Side-chain swaps in a minibinder for a CATRA-associated small protein

The target is a CATRA-Associated Small Protein domain-containing protein from Streptomyces: MNDDRWARAAEDALTVLELLPDMEATPQEWARVEQLLATAVETAADRRDAEALTAAIREVKDLTGAYHGPARLPEQPPQPPGPPVLDRIPKLVQKIGRLLPGSDA

The starting binder has 75 residues: MKEVQELVAEARYYYEISSGDPEASRREAIRYFAEAAKYAREHGDEKGLRYVLAMLEDVRDDEEFLREVYEAAGQ

Co-folded model of the target and the binder:
Amino acid sequence: MNDDRWARAAEDALTVLELLPDMEATPQEWARVEQLLATAVETAADRRDAEALTAAIREVKDLTGAYHGPARLPEQPPQPPGPPVLDRIPKLVQKIGRLLPGSDA
Amino acid sequence: MKEVQELVAEARYYYEISSGDPEASRREAIRYFAEAAKYAREHGDEKGLRYVLAMLEDVRDDEEFLREVYEAAGQ
């Protein structure tokens, strides 16, 4: 049971992490994403805590899935992630990928 | 993938809103998810399609919703 929840959480996290470089969000949203990757996502991966990982990735999805309509000007326009996010992604992908059942195959 | 991101944002908004007519909101969520998937397929946006599927993972337990999305997407 825990392995099934962990596997789903880990695969979801890997998918989102691999998509982040192609997404757009405001600089403020990327700063929050970086914080989540550096703390919540990494800690959940270290602890193999499926519920925590799912929650952290959902918050990443909420930040990068927010609507930025033209009705109001955000402080800055949406943009691709910068180096603080980009540099964390490969390390987390490797860490989480090694924890997947069957990843050694 | 920007257009897919925007369509999914609309879909998620309607999926979570429950004020007014919840059945109408649910139908809009289905329509926007399906439009996102169709847009990704029509434009060869493989990463966009993966994005739609990743966002549908959040609602994986809602099997009827997923079935309706896949039917509307022409799958």
């Amino acid at each position: 049971m825990n392995d099934d929840r962990w596997a789903r959480a880990a695969e979801d996290a890997l998918t989102v992490l691999e998509l982040l470089p192609d997404m757009e969000a405001t600089p403020q949203e990327w700063a929050r994403v970086e914080q989540l990757l550096a703390t919540a996502v990494e800690t959940a991966a270290d602890r193999r805590d499926a519920e925590a990982l799912t929650a952290a990735i959902r918050e990443v999805k909420d930040l990068t899935g927010a609507y930025h309509g033209p009705a109001r000007l955000p402080e800055q326009p949406p943009q691709p992630p910068g180096p603080p996010v980009l540099d964390r992604i490969p390390k987390l992908v490797q860490k989480i990928g090694r924890l997947l059942p069957g990843s050694d195959a | 993938m920007k257009e897919v991101q925007e369509l999914v944002a609309e879909a998620r908004y309607y999926y979570e809103i429950s004020s007014g007519d919840p059945e109408a909101s649910r139908r809009e969520a289905i329509r926007y998810f399906a439009e996102a998937a169709k847009y990704a397929r029509e434009h060869g946006d493989e990463k966009g399609l993966r994005y739609v599927l990743a966002m549908l993972e959040d609602v994986r337990d809602d099997e009827e919703f997923l079935r309706e999305v896949y039917e509307a997407a022409g799958q």

The target site is mostly helical. It includes hydrophobic Leu19 and Met23, acidic Asp12, Glu18, Asp22 and Asp62, basic Arg8, Arg58 and Lys61, and a loop bearing Tyr67. Nothing here is measured; every structure and outcome is a prediction. Each round alters the running best, initially the starting binder.

Q: Round 1 swaps glutamine 5 to asparagine, arginine 12 to tyrosine and methionine 55 to isoleucine. Gln5 touches target Met23 and hydrogen-bonds to the Glu24 and Thr64 backbone, Arg12 salt-bridges to target Asp62, and Met55 rests on target Lys61. Is this trio a predicted upgrade over the running best for binding?

A: No, it's a large predicted downgrade and is discarded. The binder has no reliable placement on the target. Lost polar contacts may contribute, but no single swap can be blamed.

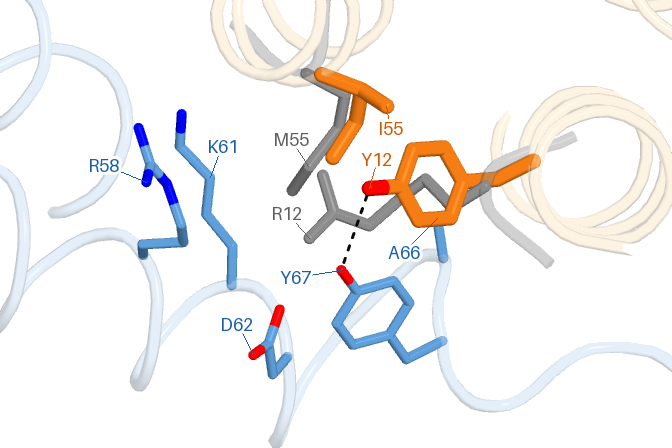
Arginine 12 to tyrosine and methionine 55 to isoleucine near target Lys61, Asp62 and Tyr67, with old side chains gray, new ones orange and target residues blue. Each close-up shows one of several predicted models, with close polar atoms joined by dashes; the text counts only contacts that most of the models share.

Q: Round 2 swaps tyrosine 51 to leucine and aspartate 58 to glutamate. Tyr51 lies against target Leu19 and Met23, while Asp58 salt-bridges to target Arg58 and Lys61 near like-charged Asp12. How would you describe the impact on predicted binding?

A: Positive, most likely, and both swaps join the running best. Leu51 keeps the hydrophobic contacts. Glu58 keeps its charged neighbors and adds packing against target Arg58, while binder Arg12 gains a hydrogen bond to the target's Lys61 backbone. Glutamate's reach or leucine's fit could be responsible.

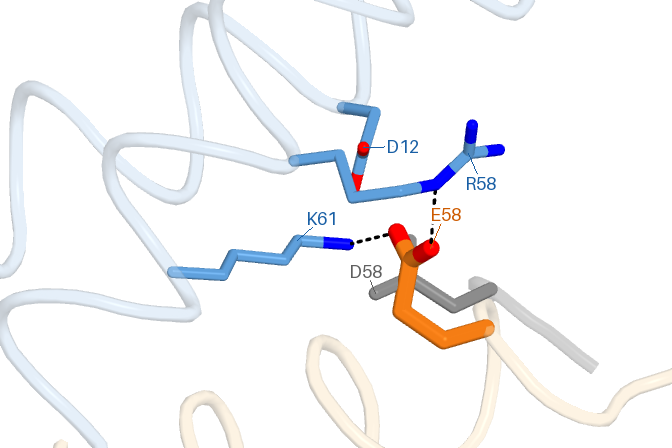
Aspartate 58 to glutamate, with target Asp12, Arg58 and Lys61.

Q: Round 3 swaps glycine 20 to proline and arginine 60 to tyrosine, both in loops. Gly20 has no lasting target contact, and Arg60 sits near like-charged target Arg8. In what direction, if any, would the pair move binding?

A: Downward, by prediction, so neither stays. Tyr60 leans on target Arg8, and Pro20 finds no partner. Removing repulsion ought to help, so the contacts don't explain the loss; proline may strain its loop.

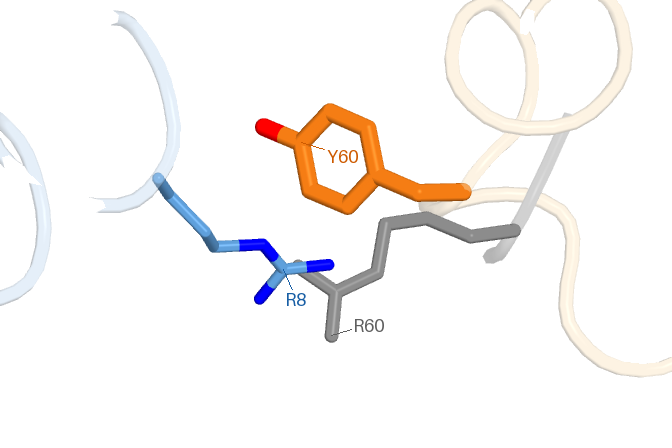
Arginine 60 to tyrosine, with target Arg8.

Q: Round 4 swaps glutamine 5 to arginine, methionine 55 to aspartate and glutamate 58 to glutamine. On the target, Gln5 meets Met23 and the backbone, Met55 touches Lys61, and Glu58 pairs with Arg58 and Lys61. Tell me whether these swaps affect binding.

A: They seem to: predicted binding weakens sharply, and they are dropped. No dependable bound arrangement emerges. Plausibly, the set disrupts hydrogen bonding, packing and charge pairing together.

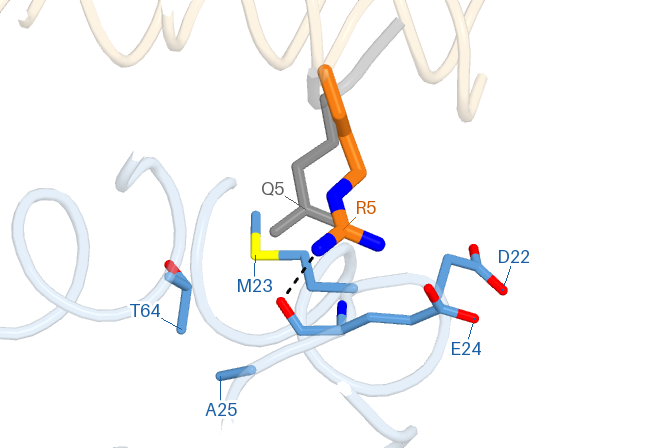
Glutamine 5 to arginine, with target Met23, Glu24 and Thr64.

Q: Round 5 swaps lysine 47 to proline in helix 3. Lys47 touches target Leu19 and salt-bridges to target Asp22. How would binding shift if the binder took this on?

A: Predicted binding would probably not shift, and lysine stays. Pro47 only grazes those residues, suggesting that this salt bridge is dispensable.

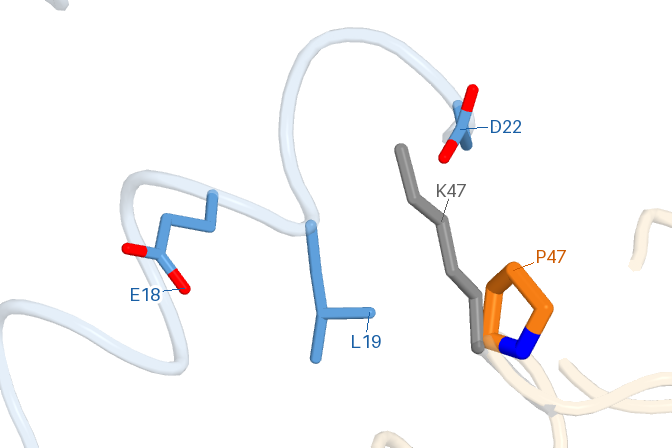
Lysine 47 to proline, with target Glu18, Leu19 and Asp22.

Q: Round 6 swaps glutamate 10 to lysine in helix 1, where Glu10 rests against target Tyr67. Suppose this swap were present. Would the design become a poorer binder?

A: No, it is predicted to be about as good as before, and the swap is not kept. Lys10 still meets target Tyr67, now joined by binder Ala9. The sign of the charge here seems unimportant.

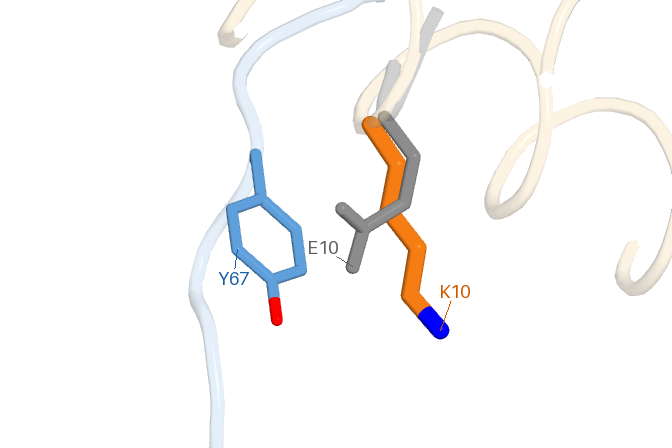
Glutamate 10 to lysine, with target Tyr67.

Q: Round 7 swaps methionine 1 to glutamine, leucine 51 to phenylalanine and methionine 55 to tryptophan. Met1 and Leu51 both touch target Leu19 and Met23, Met1 also reaches target Asp22, and Met55 meets target Lys61. Is this an upgrade over the running best?

A: No, it's a steep predicted downgrade, and all three are left behind. The binder's position becomes uncertain. Two bulkier rings may crowd the interface, though losing Met1 could also matter.

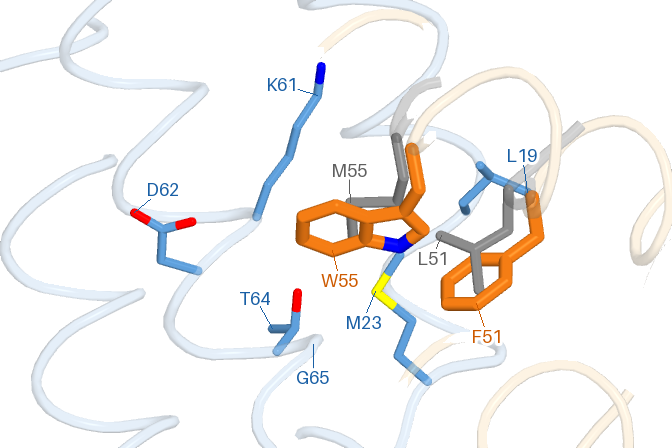
Methionine 55 to tryptophan and leucine 51 to phenylalanine, with target Leu19, Met23 and Lys61.

Q: Round 8 swaps alanine 9 to phenylalanine in helix 1. Ala9 just brushes target Gly65, Ala66 and Tyr67. How would you describe the impact on predicted binding?

A: Negative, most likely, so alanine remains. Phe9 presses against target Ala66 and Tyr67, but binder Glu10 loses its contact with Tyr67. The large ring may displace its neighbor from the target loop.

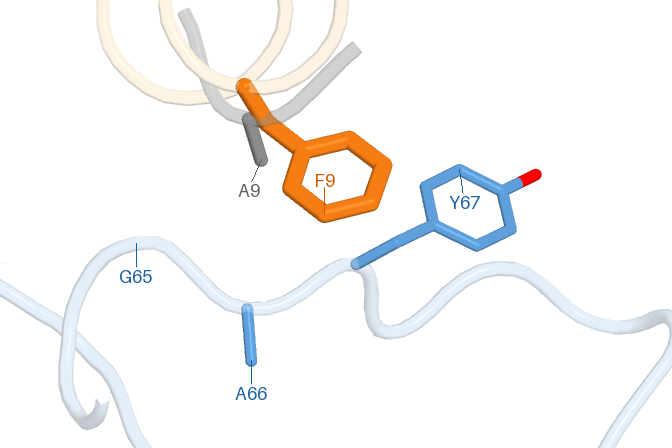
Alanine 9 to phenylalanine, with target Gly65, Ala66 and Tyr67.

Q: Round 9 swaps arginine 50 to lysine in helix 3. Arg50 salt-bridges to target Glu18 and lies against target Leu19. In what direction, if any, would this move binding?

A: No direction; predicted binding stays put, as does the running best. Lys50 keeps the Leu19 contact without the salt bridge, and binder Glu16 no longer sits near like-charged target Asp62. The bridge apparently contributes little.

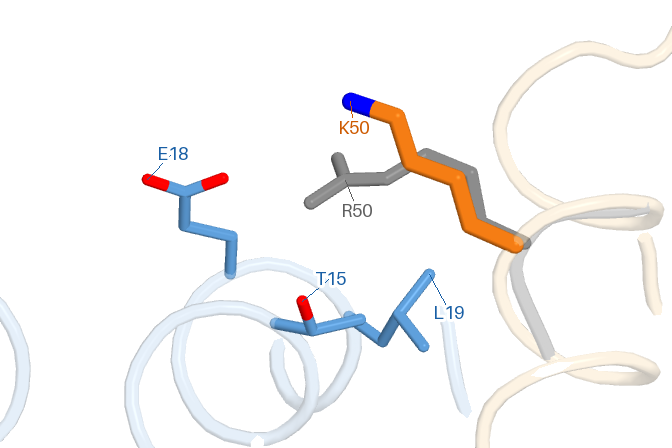
Arginine 50 to lysine, with target Thr15, Glu18 and Leu19.

Q: Round 10 swaps glutamate 10 to glutamine, leucine 51 to phenylalanine and methionine 55 to isoleucine. On the target, Glu10 touches Tyr67, Leu51 covers Leu19 and Met23, and Met55 meets Lys61. Tell me whether these swaps affect binding.

A: They seem to: predicted binding weakens, and none is retained. Each new residue keeps the same partners, and binder Ala9 settles against Tyr67, so contacts alone don't explain it. A poorer fit at 51 or 55 is possible.

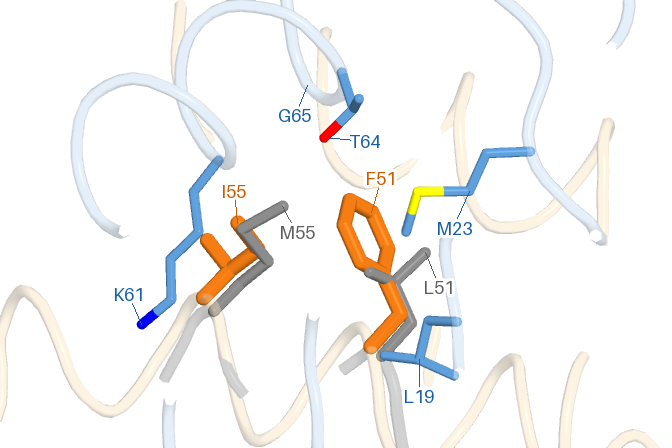
Leucine 51 to phenylalanine and methionine 55 to isoleucine, with target Leu19, Met23 and Lys61.

Q: Round 11 swaps glutamate 10 to leucine. Glu10 lies against target Tyr67. How would binding shift if the binder took this on?

A: Predicted binding would probably strengthen, and Leu10 enters the running best. Both Leu10 and binder Ala9 pack against Tyr67. Since Ala9 also gains that contact with lysine at 10, without benefit, the likelier cause is leucine's nonpolar surface against the ring.

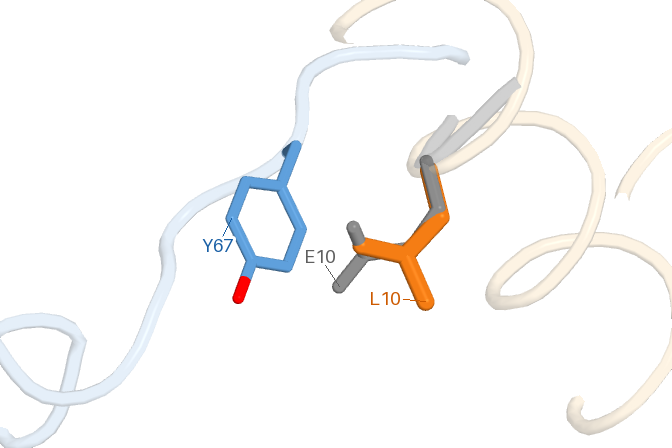
Glutamate 10 to leucine, with target Tyr67.

Q: Round 12 swaps arginine 50 to methionine and glutamate 71 to arginine. Arg50 engages target Glu18 and Leu19, while Glu71 in helix 4 has no regular target partner. Suppose both swaps were present. Would the design become a poorer binder?

A: No, it is expected to be about as good, and neither is adopted. Met50 lies against Glu18 and Leu19. Binder Arg12 gains packing with target Lys61, while binder Lys47 loses packing with target Asp22. These changes may balance out.

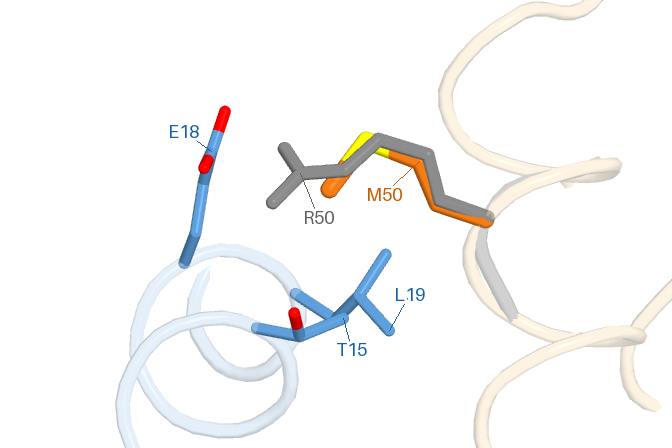
Arginine 50 to methionine, with target Thr15, Glu18 and Leu19.

Q: Round 13 swaps arginine 50 to methionine alone. Arg50 pairs with target Glu18 and touches target Leu19. Is this an upgrade over the running best?

A: No, it's a predicted sideways move, so arginine stays. Met50 again touches both residues. Binder Lys47 gains a hydrogen bond to the Glu18 backbone, and binder Met1 loses contact with Leu19. Nonpolar packing seems an even trade for the salt bridge.

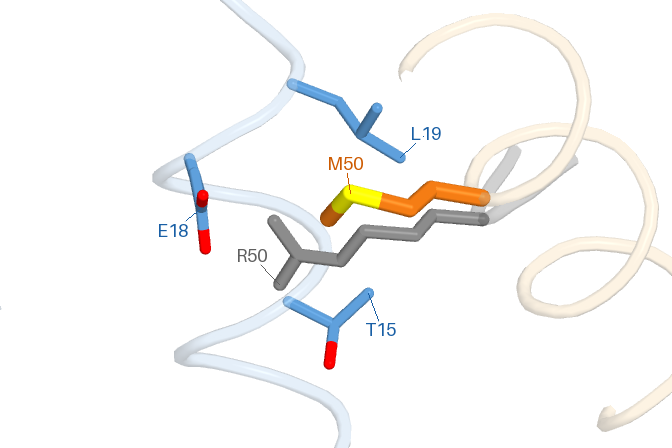
Arginine 50 to methionine beside target Thr15, Glu18 and Leu19.

Q: Round 14 swaps leucine 51 to valine. Leu51 spans target Leu19 and Met23 from helix 3. How would you describe the impact on predicted binding?

A: Negative, most likely, and leucine is retained. Val51 reaches only Leu19, which binder Met1 stops touching. Valine is probably too short to cover this hydrophobic patch.

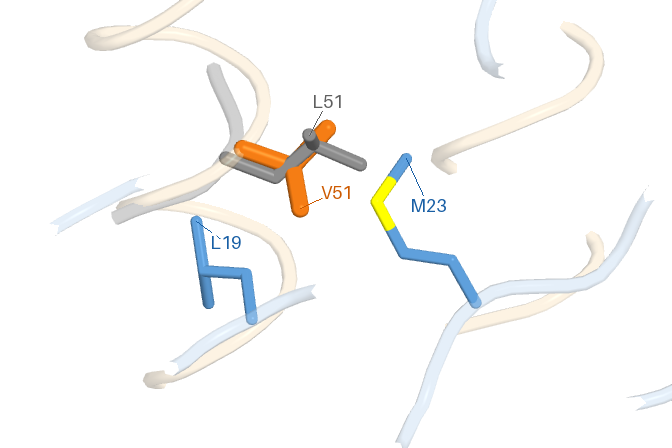
Leucine 51 to valine, with target Leu19 and Met23.

Q: Round 15 swaps serine 25 to alanine, phenylalanine 33 to tyrosine and arginine 50 to methionine. Ser25 and Phe33, in helix 2, lack persistent target contacts; Arg50 meets target Glu18 and Leu19. In what direction, if any, would these move binding?

A: Upward, by prediction, and all three carry forward. Met50 touches Glu18 and Leu19, binder Lys47 hydrogen-bonds to the Glu18 backbone, and binder Glu16 is no longer near target Asp62. Ala25 and Tyr33 remain off the interface. Because Met50 alone is neutral, the helix 2 swaps probably contribute, perhaps through the binder's fold.

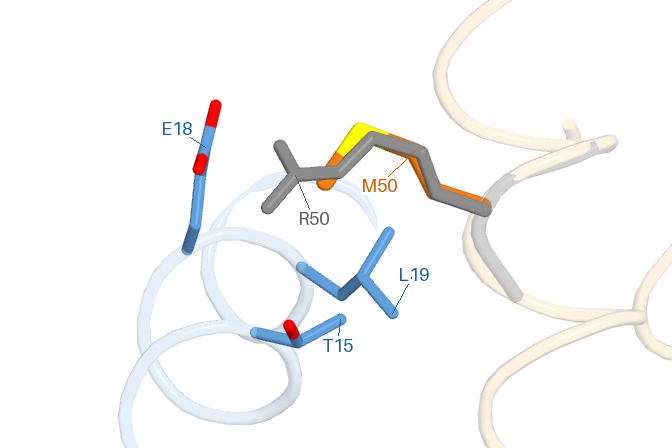
Arginine 50 to methionine near target Thr15, Glu18 and Leu19.

Q: Round 16 swaps arginine 12 to alanine and methionine 50 to phenylalanine. Arg12 in helix 1 salt-bridges to target Asp62, and Met50 touches target Glu18 and Leu19. Tell me whether the pair affects binding.

A: It seems to: predicted binding weakens greatly, and the pair is rejected. Ala12 loses hold of the target, Phe50 touches only Leu19, and binder Lys47 loses its backbone hydrogen bond, although binder Glu57 gains contact with target Asp12. The missing salt bridge is a plausible cause, but phenylalanine may share the blame.

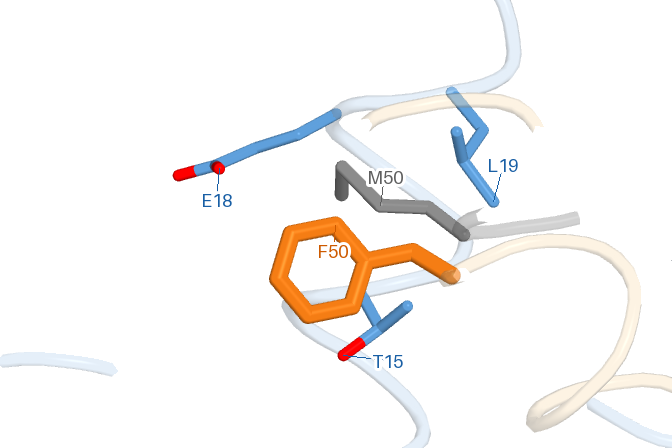
Methionine 50 to phenylalanine, with target Thr15, Glu18 and Leu19.

Q: Round 17 swaps glutamate 6 to glutamine in helix 1. Glu6 has no consistent target contact. How would binding shift if the binder took this on?

A: Predicted binding would probably not shift, so the running best stands. Gln6 finds no steady partner either, which likely explains the indifference.

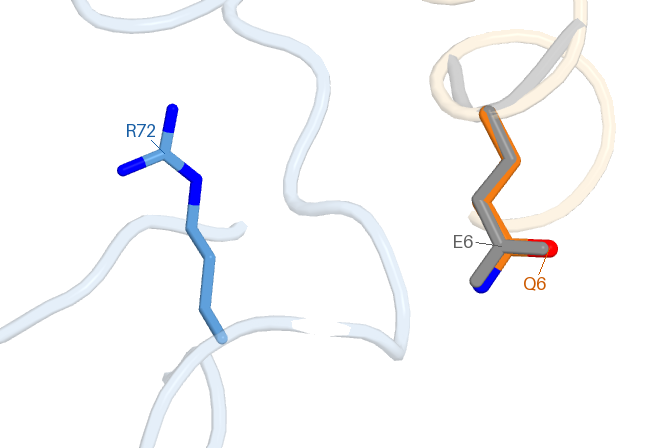
Glutamate 6 to glutamine, with target Arg72.

Q: Round 18 swaps glutamate 57 to tyrosine in helix 3. Glu57 salt-bridges to target Arg8. Suppose this swap were present. Would the design become a poorer binder?

A: No, it is predicted to be a better one, and the swap is kept. Tyr57 gives up the bridge and lies against target Asp12, while binder Arg60 no longer contacts like-charged Arg8. New packing and reduced repulsion may outweigh the lost bridge.

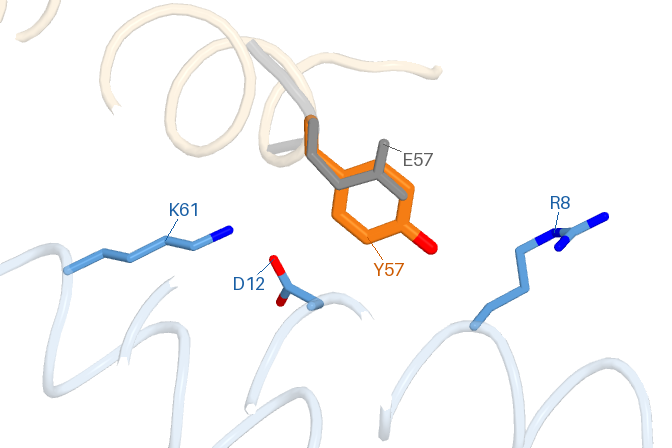
Glutamate 57 to tyrosine, with target Arg8, Asp12 and Lys61.

The overall best comes from round 18 and is predicted to bind far better than the start. It carries Leu10, Ala25, Tyr33, Met50, Leu51, Tyr57 and Glu58: MKEVQELVALARYYYEISSGDPEAARREAIRYYAEAAKYAREHGDEKGLMLVLAMLYEVRDDEEFLREVYEAAGQ

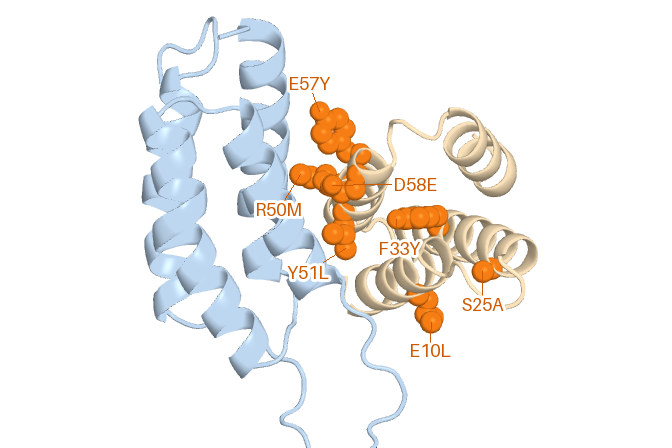
The final complex, with the target pale blue, the binder pale orange and side chains that differ from the start as orange spheres.

The predictions favor an interface carried by binder helices 1 and 3. On helix 1, they favor small Ala9 and nonpolar Leu10 against target Tyr67. They also support keeping Gln5 for hydrogen bonds to the target backbone and Arg12 for target Asp62, though neither is tested alone.

On helix 3, they favor a mid-sized hydrophobe, Leu51, over target Leu19 and Met23, and aromatic Tyr57 against target Asp12. Combined swaps point to flexible Met55 along target Lys61 and acidic Glu58 by target Arg58 and Lys61. Binder position 50 accepts arginine, lysine or methionine, all long and flexible, and the salt bridge from position 47 appears optional.

The predictions disfavor a bulky ring at binder position 9 and a short side chain at 51. With less certainty, because these swaps come in groups, they also disfavor phenylalanine at 50 or 51, replacing Met55, and combining Pro20 with Tyr60.